Student: The target is a 5'(3')-deoxyribonucleotidase from Pseudomonadota. What kind of site does it offer?

Tutor: An exposed strand edge, with helices and loops alongside. A 73-residue minibinder pairs its second strand with that edge and lays its second helix against the neighbouring surface. All structures and outcomes here are computed predictions, untested by experiment.

Student: The target sequence is: MAPKLILLDQDGVLADFEQGVRQLWQQTYEQPLPLAERRHFYLCDDMAPQYHQQLAQIYSSKGFFSSLPPMRHGIAAARRLLEAGHDVRICTSPIQAYHYCVAEKFDWVCQHLGEDWLQRIILAKDKTWVRGDILIDDKPQISGSLIPQWQHWIYDQPYNRSQTKQRRVNWAQPETWSELLQ

The starting binder is: DDDDDDDEELLEEFLREFEEELKKNGENEEPRVTIFLSDSDDDPELLIRPEGLSLEALRIFRKKLKKFFQRRR

The predicted pose of the binder on its target:
Amino acid sequence: MAPKLILLDQDGVLADFEQGVRQLWQQTYEQPLPLAERRHFYLCDDMAPQYHQQLAQIYSSKGFFSSLPPMRHGIAAARRLLEAGHDVRICTSPIQAYHYCVAEKFDWVCQHLGEDWLQRIILAKDKTWVRGDILIDDKPQISGSLIPQWQHWIYDQPYNRSQTKQRRVNWAQPETWSELLQ
Amino acid sequence: DDDDDDDEELLEEFLREFEEELKKNGENEEPRVTIFLSDSDDDPELLIRPEGLSLEALRIFRKKLKKFFQRRR
């Protein structure tokens, strides 16, 4: 395959945002996350409104983004794509409360991928502003102010399985992405 | 209006502080850092792309970034 510019989302693709919420929720409230079934991209849309403030406090906490566990096989996949000759960038979006999130997304990359990956980070709220060939991202619909250059390959998650138009990627299922390694 | 200009002034202050710290550490290369804040009050656009920095400059960038955003309470 000819070299590509591959954009990887961070949360839900490389960093396990949902597991991080579950862990800190259990730690903070001594109860499991009160979530019946994942059907929507945003966790709050799968939770009763009475929990929305507590959820916001969890992911706005200092250390939350920097302490997220890695997605299974995600770090290895990112390294293999780079070793295959692709230009690999991490194209990530902050939450509205920037004061911990922005810097901690950089800290997370440094911790799991190394300092030499920091220059591969593109933090952007509107991902249509970012050039690339492929964007691997779990968000069901990615819109913005521009017509995107990249093709959206949807990262396989329970809350996006109704999306049938995008090519699906799951790091644990090599057939979904191994063509990029050839 | 003036609120939109305040965001640009804060960004310019960050870049100025970052460049000053680079000079203190002997880093003379001009940083290729794109930082953009939109003028939308409801959902301001943010773009940060630290490209072409040395490892030492990246360490400085991370430190300044943390302090800058934590001051914006």

Each round mutates the incumbent, the best design so far. Is I48F+R62Y favourable for binding?

Tutor: No, it is predicted to be unfavourable, so the starting design stays. On the binder's strand, F48 keeps I48's backbone hydrogen bonding with target L123 and also reaches target F106. On the helix, Y62 trades R62's salt bridge with target D107 for a hydrogen bond. Meanwhile, binder L46 loses its packing against target Y98 and L123, and binder L47 leaves target A124. The lost charge pair or crowding by the rings could be responsible.

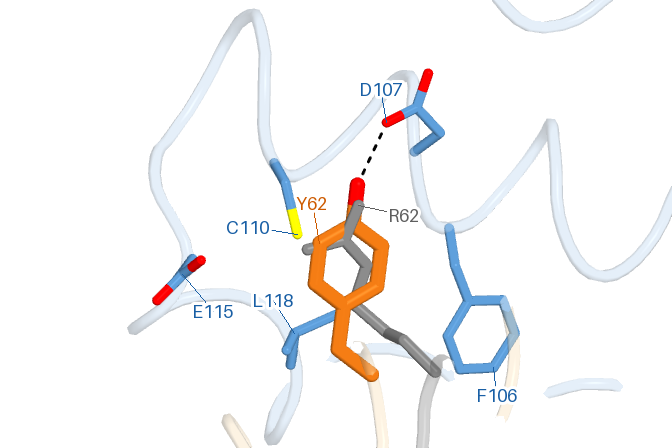
R62Y, with the old side chain in gray, the new in orange, and target residues including F106, D107 and L118 in blue. In every panel, a dashed line is a polar contact in that particular model; only those that persist from model to model count as bonds in the text.

Student: What does E45L+L46F+P50D do to affinity?

Tutor: It sharply lowers predicted affinity and is dropped. In the incumbent, E45 sits near the like charge of target D126, L46 nestles among target Y98, L123 and K125, and P50 rests on target F106. The variant has no reliable placement, so its contacts are unknown. Crowding at 46 or a carboxylate beside the target's ring might outweigh any relief from repulsion.

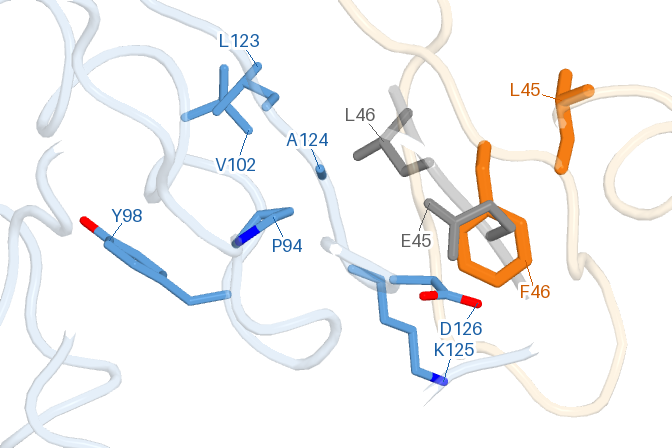
L46F and E45L, with target Y98, L123, K125 and D126.

Student: Does D42I+D43Q+P44L compromise recognition of the target?

Tutor: Yes, predicted recognition suffers, and the incumbent stays. In this binder loop, D42 grazes target Q96, D43 forms a salt bridge with target K125, and the P44 backbone hydrogen-bonds to target Y98 and K125. The mutations remove negative charge and proline's rigidity, but the new pose is too uncertain to show which matters.

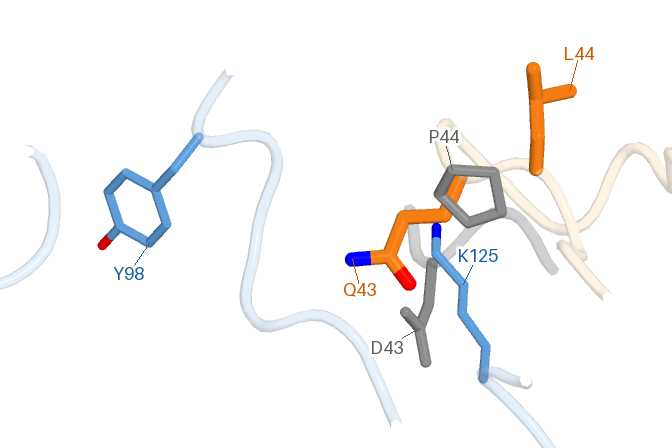
P44L and D43Q, with target Y98 and K125.

Student: Is P44F+L47V+L65F predicted to strengthen or weaken binding?

Tutor: To weaken it greatly, so it is discarded. Besides replacing the loop proline, it shortens the strand residue lying on target A124 and enlarges the helix residue lying on target V102 and F106. A gap in one place and crowding in another are plausible, though no dependable complex emerges to check.

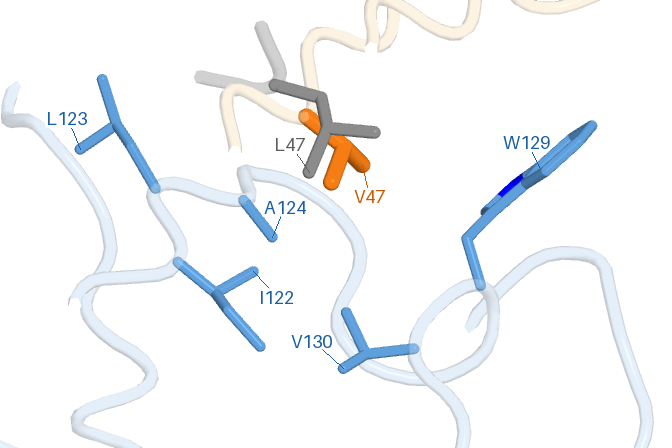
L47V, with target I122, A124 and W129.

Student: Is E45D+L65M+F69M a favourable change?

Tutor: No, it is predicted to be strongly unfavourable and is not kept. Binder L65 and F69 cover a hydrophobic patch formed by target Y98, V102 and F106. Flexible methionines may fill it less snugly, while D45 retains the negative charge that sat near target D126. This is inference, since the variant cannot be positioned with confidence.

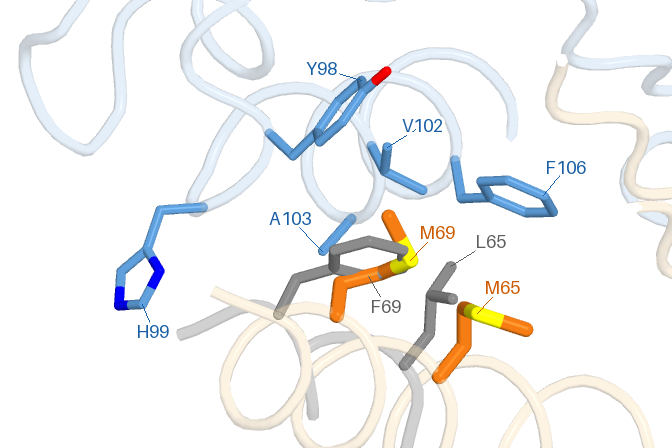
F69M and L65M, with target Y98, V102 and F106.

Student: How does P44Y+E45M+K66M affect affinity?

Tutor: It lowers computed affinity, leaving the incumbent in place. Binder K66 lies against target A103 and pairs with target D107, a salt bridge methionine cannot make. The loop proline and the acid beside it also go, and without a trustworthy pose the blame cannot be divided.

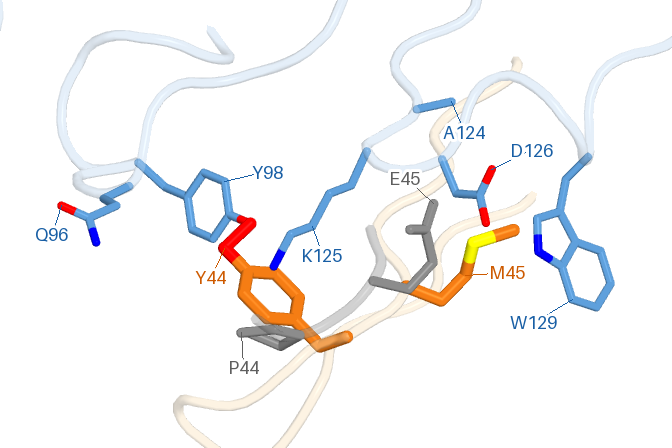
E45M and P44Y, with target Y98, K125, D126 and W129.

Student: Does P50H+K66R compromise recognition?

Tutor: No, predicted recognition improves, and this becomes the incumbent. Where binder P50 rested on target F106, H50 hydrogen-bonds to the backbone of target L118 and leans on target Q119. Histidine offers a polar ring that proline lacks. Binder R66 preserves lysine's contact with target A103 and its salt bridge to target D107.

Elsewhere, binder R62 gains packing on target F106, and binder R49 escapes the like charge of target R89, although packing is lost between binder L46 and target L123 and between binder R59 and target E115. The new hydrogen bond is an attractive explanation, but neither mutation appears alone.

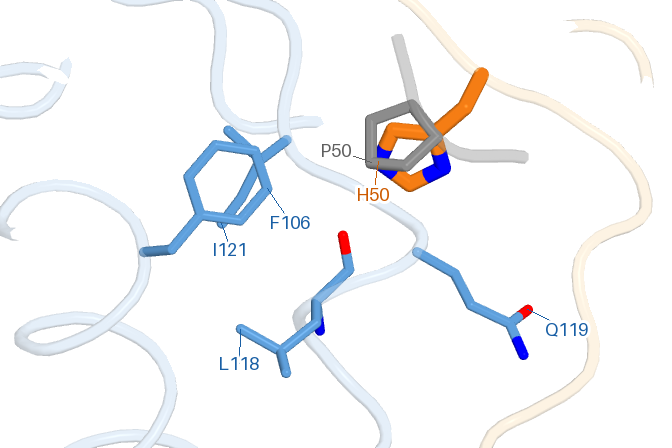
P50H, with target F106, L118, Q119 and I121.

Student: Should F61V+R62K strengthen or weaken binding?

Tutor: It is predicted to weaken it severely and is set aside. Binder F61 now only brushes target F106, whereas R62 lies across target F106 and L118 while pairing with target D107. Lysine keeps the charge but lacks arginine's reach and flat guanidinium group, and valine suits helices poorly. Either could matter; the variant's placement is unresolved.

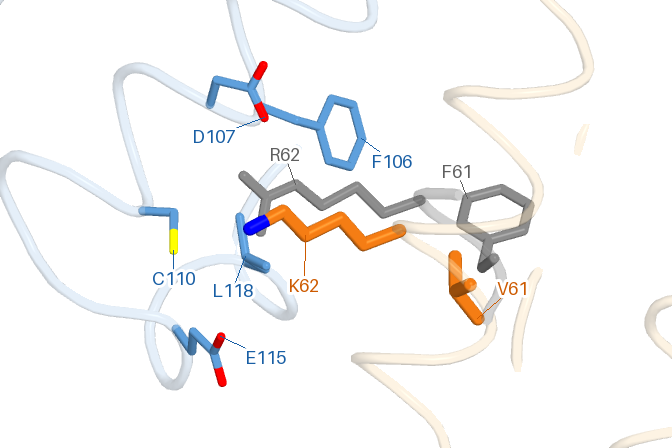
R62K and F61V, with target F106, D107 and L118.

Student: Is D2E+E45N+R49L favourable?

Tutor: No, the prediction is unfavourable, so the incumbent stands. Binder position 2 makes no lasting contact either way. In this incumbent, E45 hydrogen-bonds to the backbone of target D126 and rests on target W129, while N45 merely skims that area. Binder L49 keeps arginine's contact with target I122. The looser contact at 45 is visible, but that does not establish it as the cause.

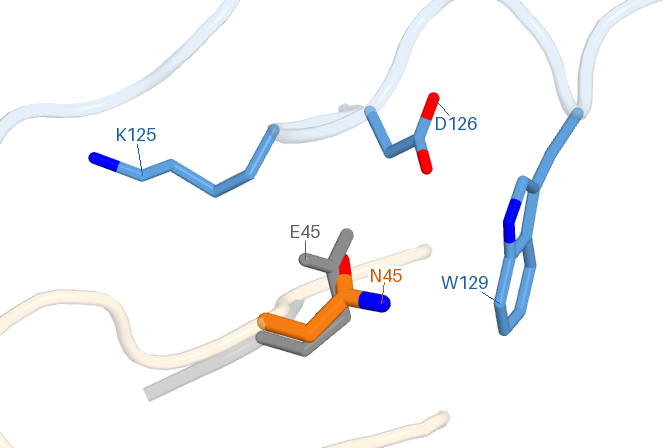
E45N, with target K125, D126 and W129.

Student: What does S54T+L55I+F68Y do to affinity?

Tutor: It raises predicted affinity, and all three mutations carry forward. Binder I55 sits against target E115 just as leucine did, and positions 54 and 68 have no stable target contact before or after. Binder L46 regains target L123, while target K125 loses its salt bridge to binder D43 and its hydrogen bond to binder P44. These contacts do not readily explain the gain.

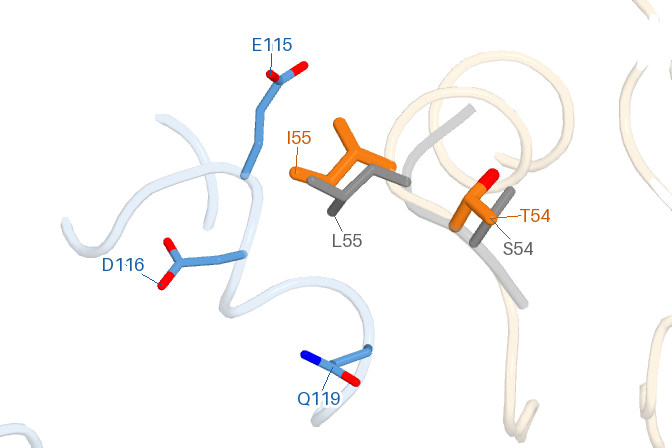
L55I and S54T, with target E115, D116 and Q119.

Student: Does F36A+L47V+R72Q compromise recognition?

Tutor: Yes, modelled recognition is badly compromised, and the variant is rejected. Binder F36, on the first strand, and L47 both press against target W129, with L47 also meeting target A124. Binder R72 hardly reaches target Y98. No reliable pose results, but smaller side chains plausibly strip hydrophobic cover from the tryptophan. Both variants containing L47V fare very poorly, though neither isolates it.

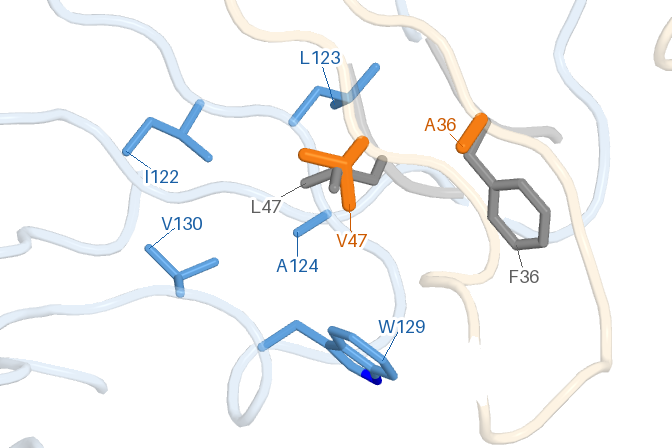
L47V and F36A, with target A124, W129 and V130.

Student: Is F36M+I48Q+F69A expected to strengthen or weaken binding?

Tutor: It is expected to weaken it greatly, so the incumbent remains. The binder gives up the F36 ring against target W129 and the F69 ring against target Y98 and V102, and polar glutamine replaces the isoleucine on target L123. Lost hydrophobic packing is a reasonable guess, with the new arrangement uncertain.

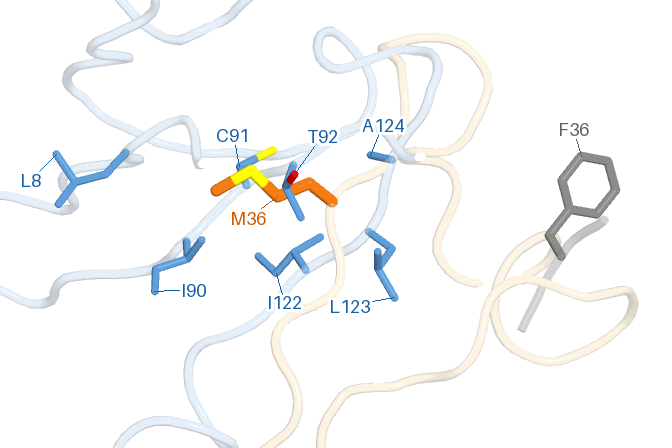
F36M, with the variant laid onto the earlier design's pose and target residues including I122, L123 and A124.

Student: Is S38N+E45N a favourable change?

Tutor: Yes, it is predicted to be favourable and becomes the incumbent. Binder position 38 has no persistent target contact in either form, and N45 rests on target W129 as E45 did. New packing appears between binder L37 and target Y98, and between binder R59 and target E115, suggesting a subtle resettling. E45N also belongs to an earlier losing round, so its companions or its background evidently matter.

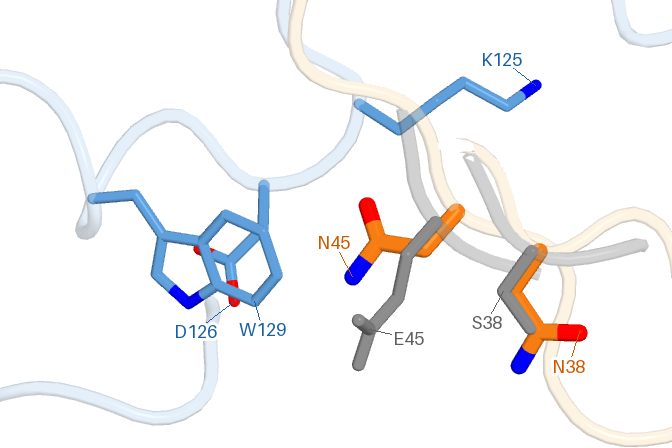
E45N and S38N, with target K125, D126 and W129.

Student: What happens to affinity with D4E+D5E?

Tutor: Nothing meaningful; predicted affinity holds steady, and the incumbent is retained. These residues in the binder's acidic N-terminal tail grow longer but keep their charge, and neither version engages the target consistently.

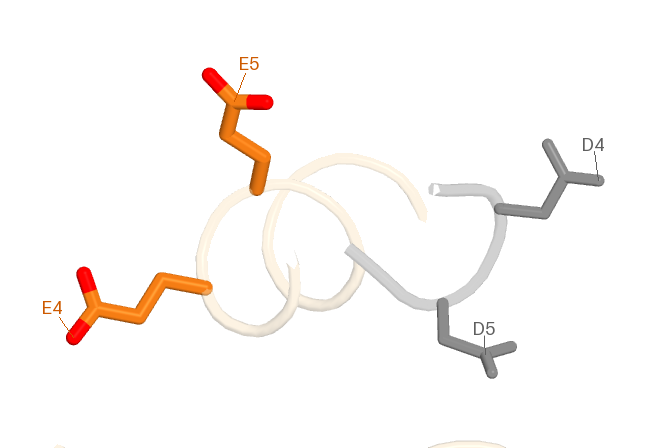
D4E and D5E, with the old binder laid onto the new pose and no target residue close enough to draw.

Student: Does E17D+Q70E compromise recognition?

Tutor: No, predicted recognition is essentially unaffected, and the mutations are not adopted. Position 17, in the binder's first helix, has no regular contact with the target. Binder E70 keeps Q70's backbone hydrogen bond to target H99, while its packing shifts from that histidine to target Y100. Binder L46 and L47 lose packing on target L123 and A124, respectively, at no evident net cost.

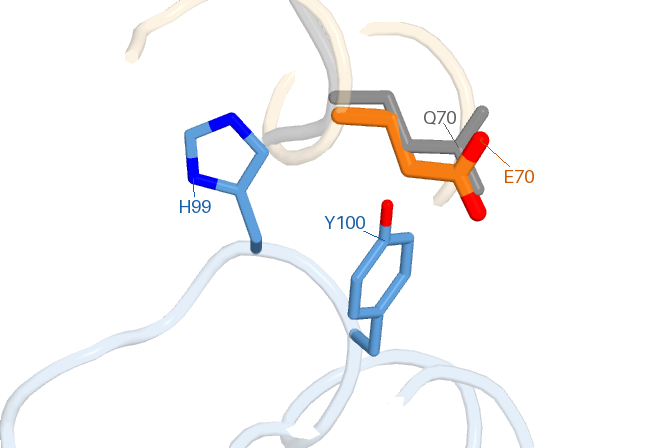
Q70E, with target H99 and Y100.

Student: Which design is best overall?

Tutor: The one carrying S38N+E45N+P50H+S54T+L55I+K66R+F68Y. It is predicted to bind far better than the start, with a confidently modelled interface.

Its sequence is: DDDDDDDEELLEEFLREFEEELKKNGENEEPRVTIFLNDSDDDPNLLIRHEGLTIEALRIFRKKLRKYFQRRR

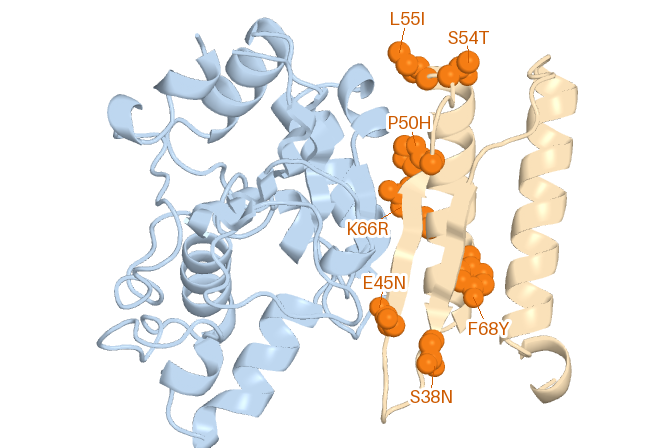
The whole final complex, with the target in pale blue, the binder in pale orange and side chains that differ from the start as orange spheres.

Student: What does this target want from a binder?

Tutor: The predictions favour a paired strand, with the backbones of binder L46 and I48 bonded to target K125 and L123. Around it they favour aliphatic side chains at binder 46 to 48 and an aromatic at 36, with F36 and L47 covering target W129. At the strand's end, binder H50 offers hydrogen bonding to the backbone of target L118 and I121.

On the binder's helix, they favour hydrophobic L58 against target L118, and L65 and F69 over the target's Y98, V102 and F106 patch. Arginines complement the target's acids, with binder R59 meeting target E115 and binder R62 and R66 meeting target D107.

They disfavour combinations that shrink binder 36, 47 or 69, put phenylalanine at 46, 48 or 65, replace P44 or R62, or remove the charge at 66. Every round changes several residues, so these warnings apply most firmly to the combinations tried.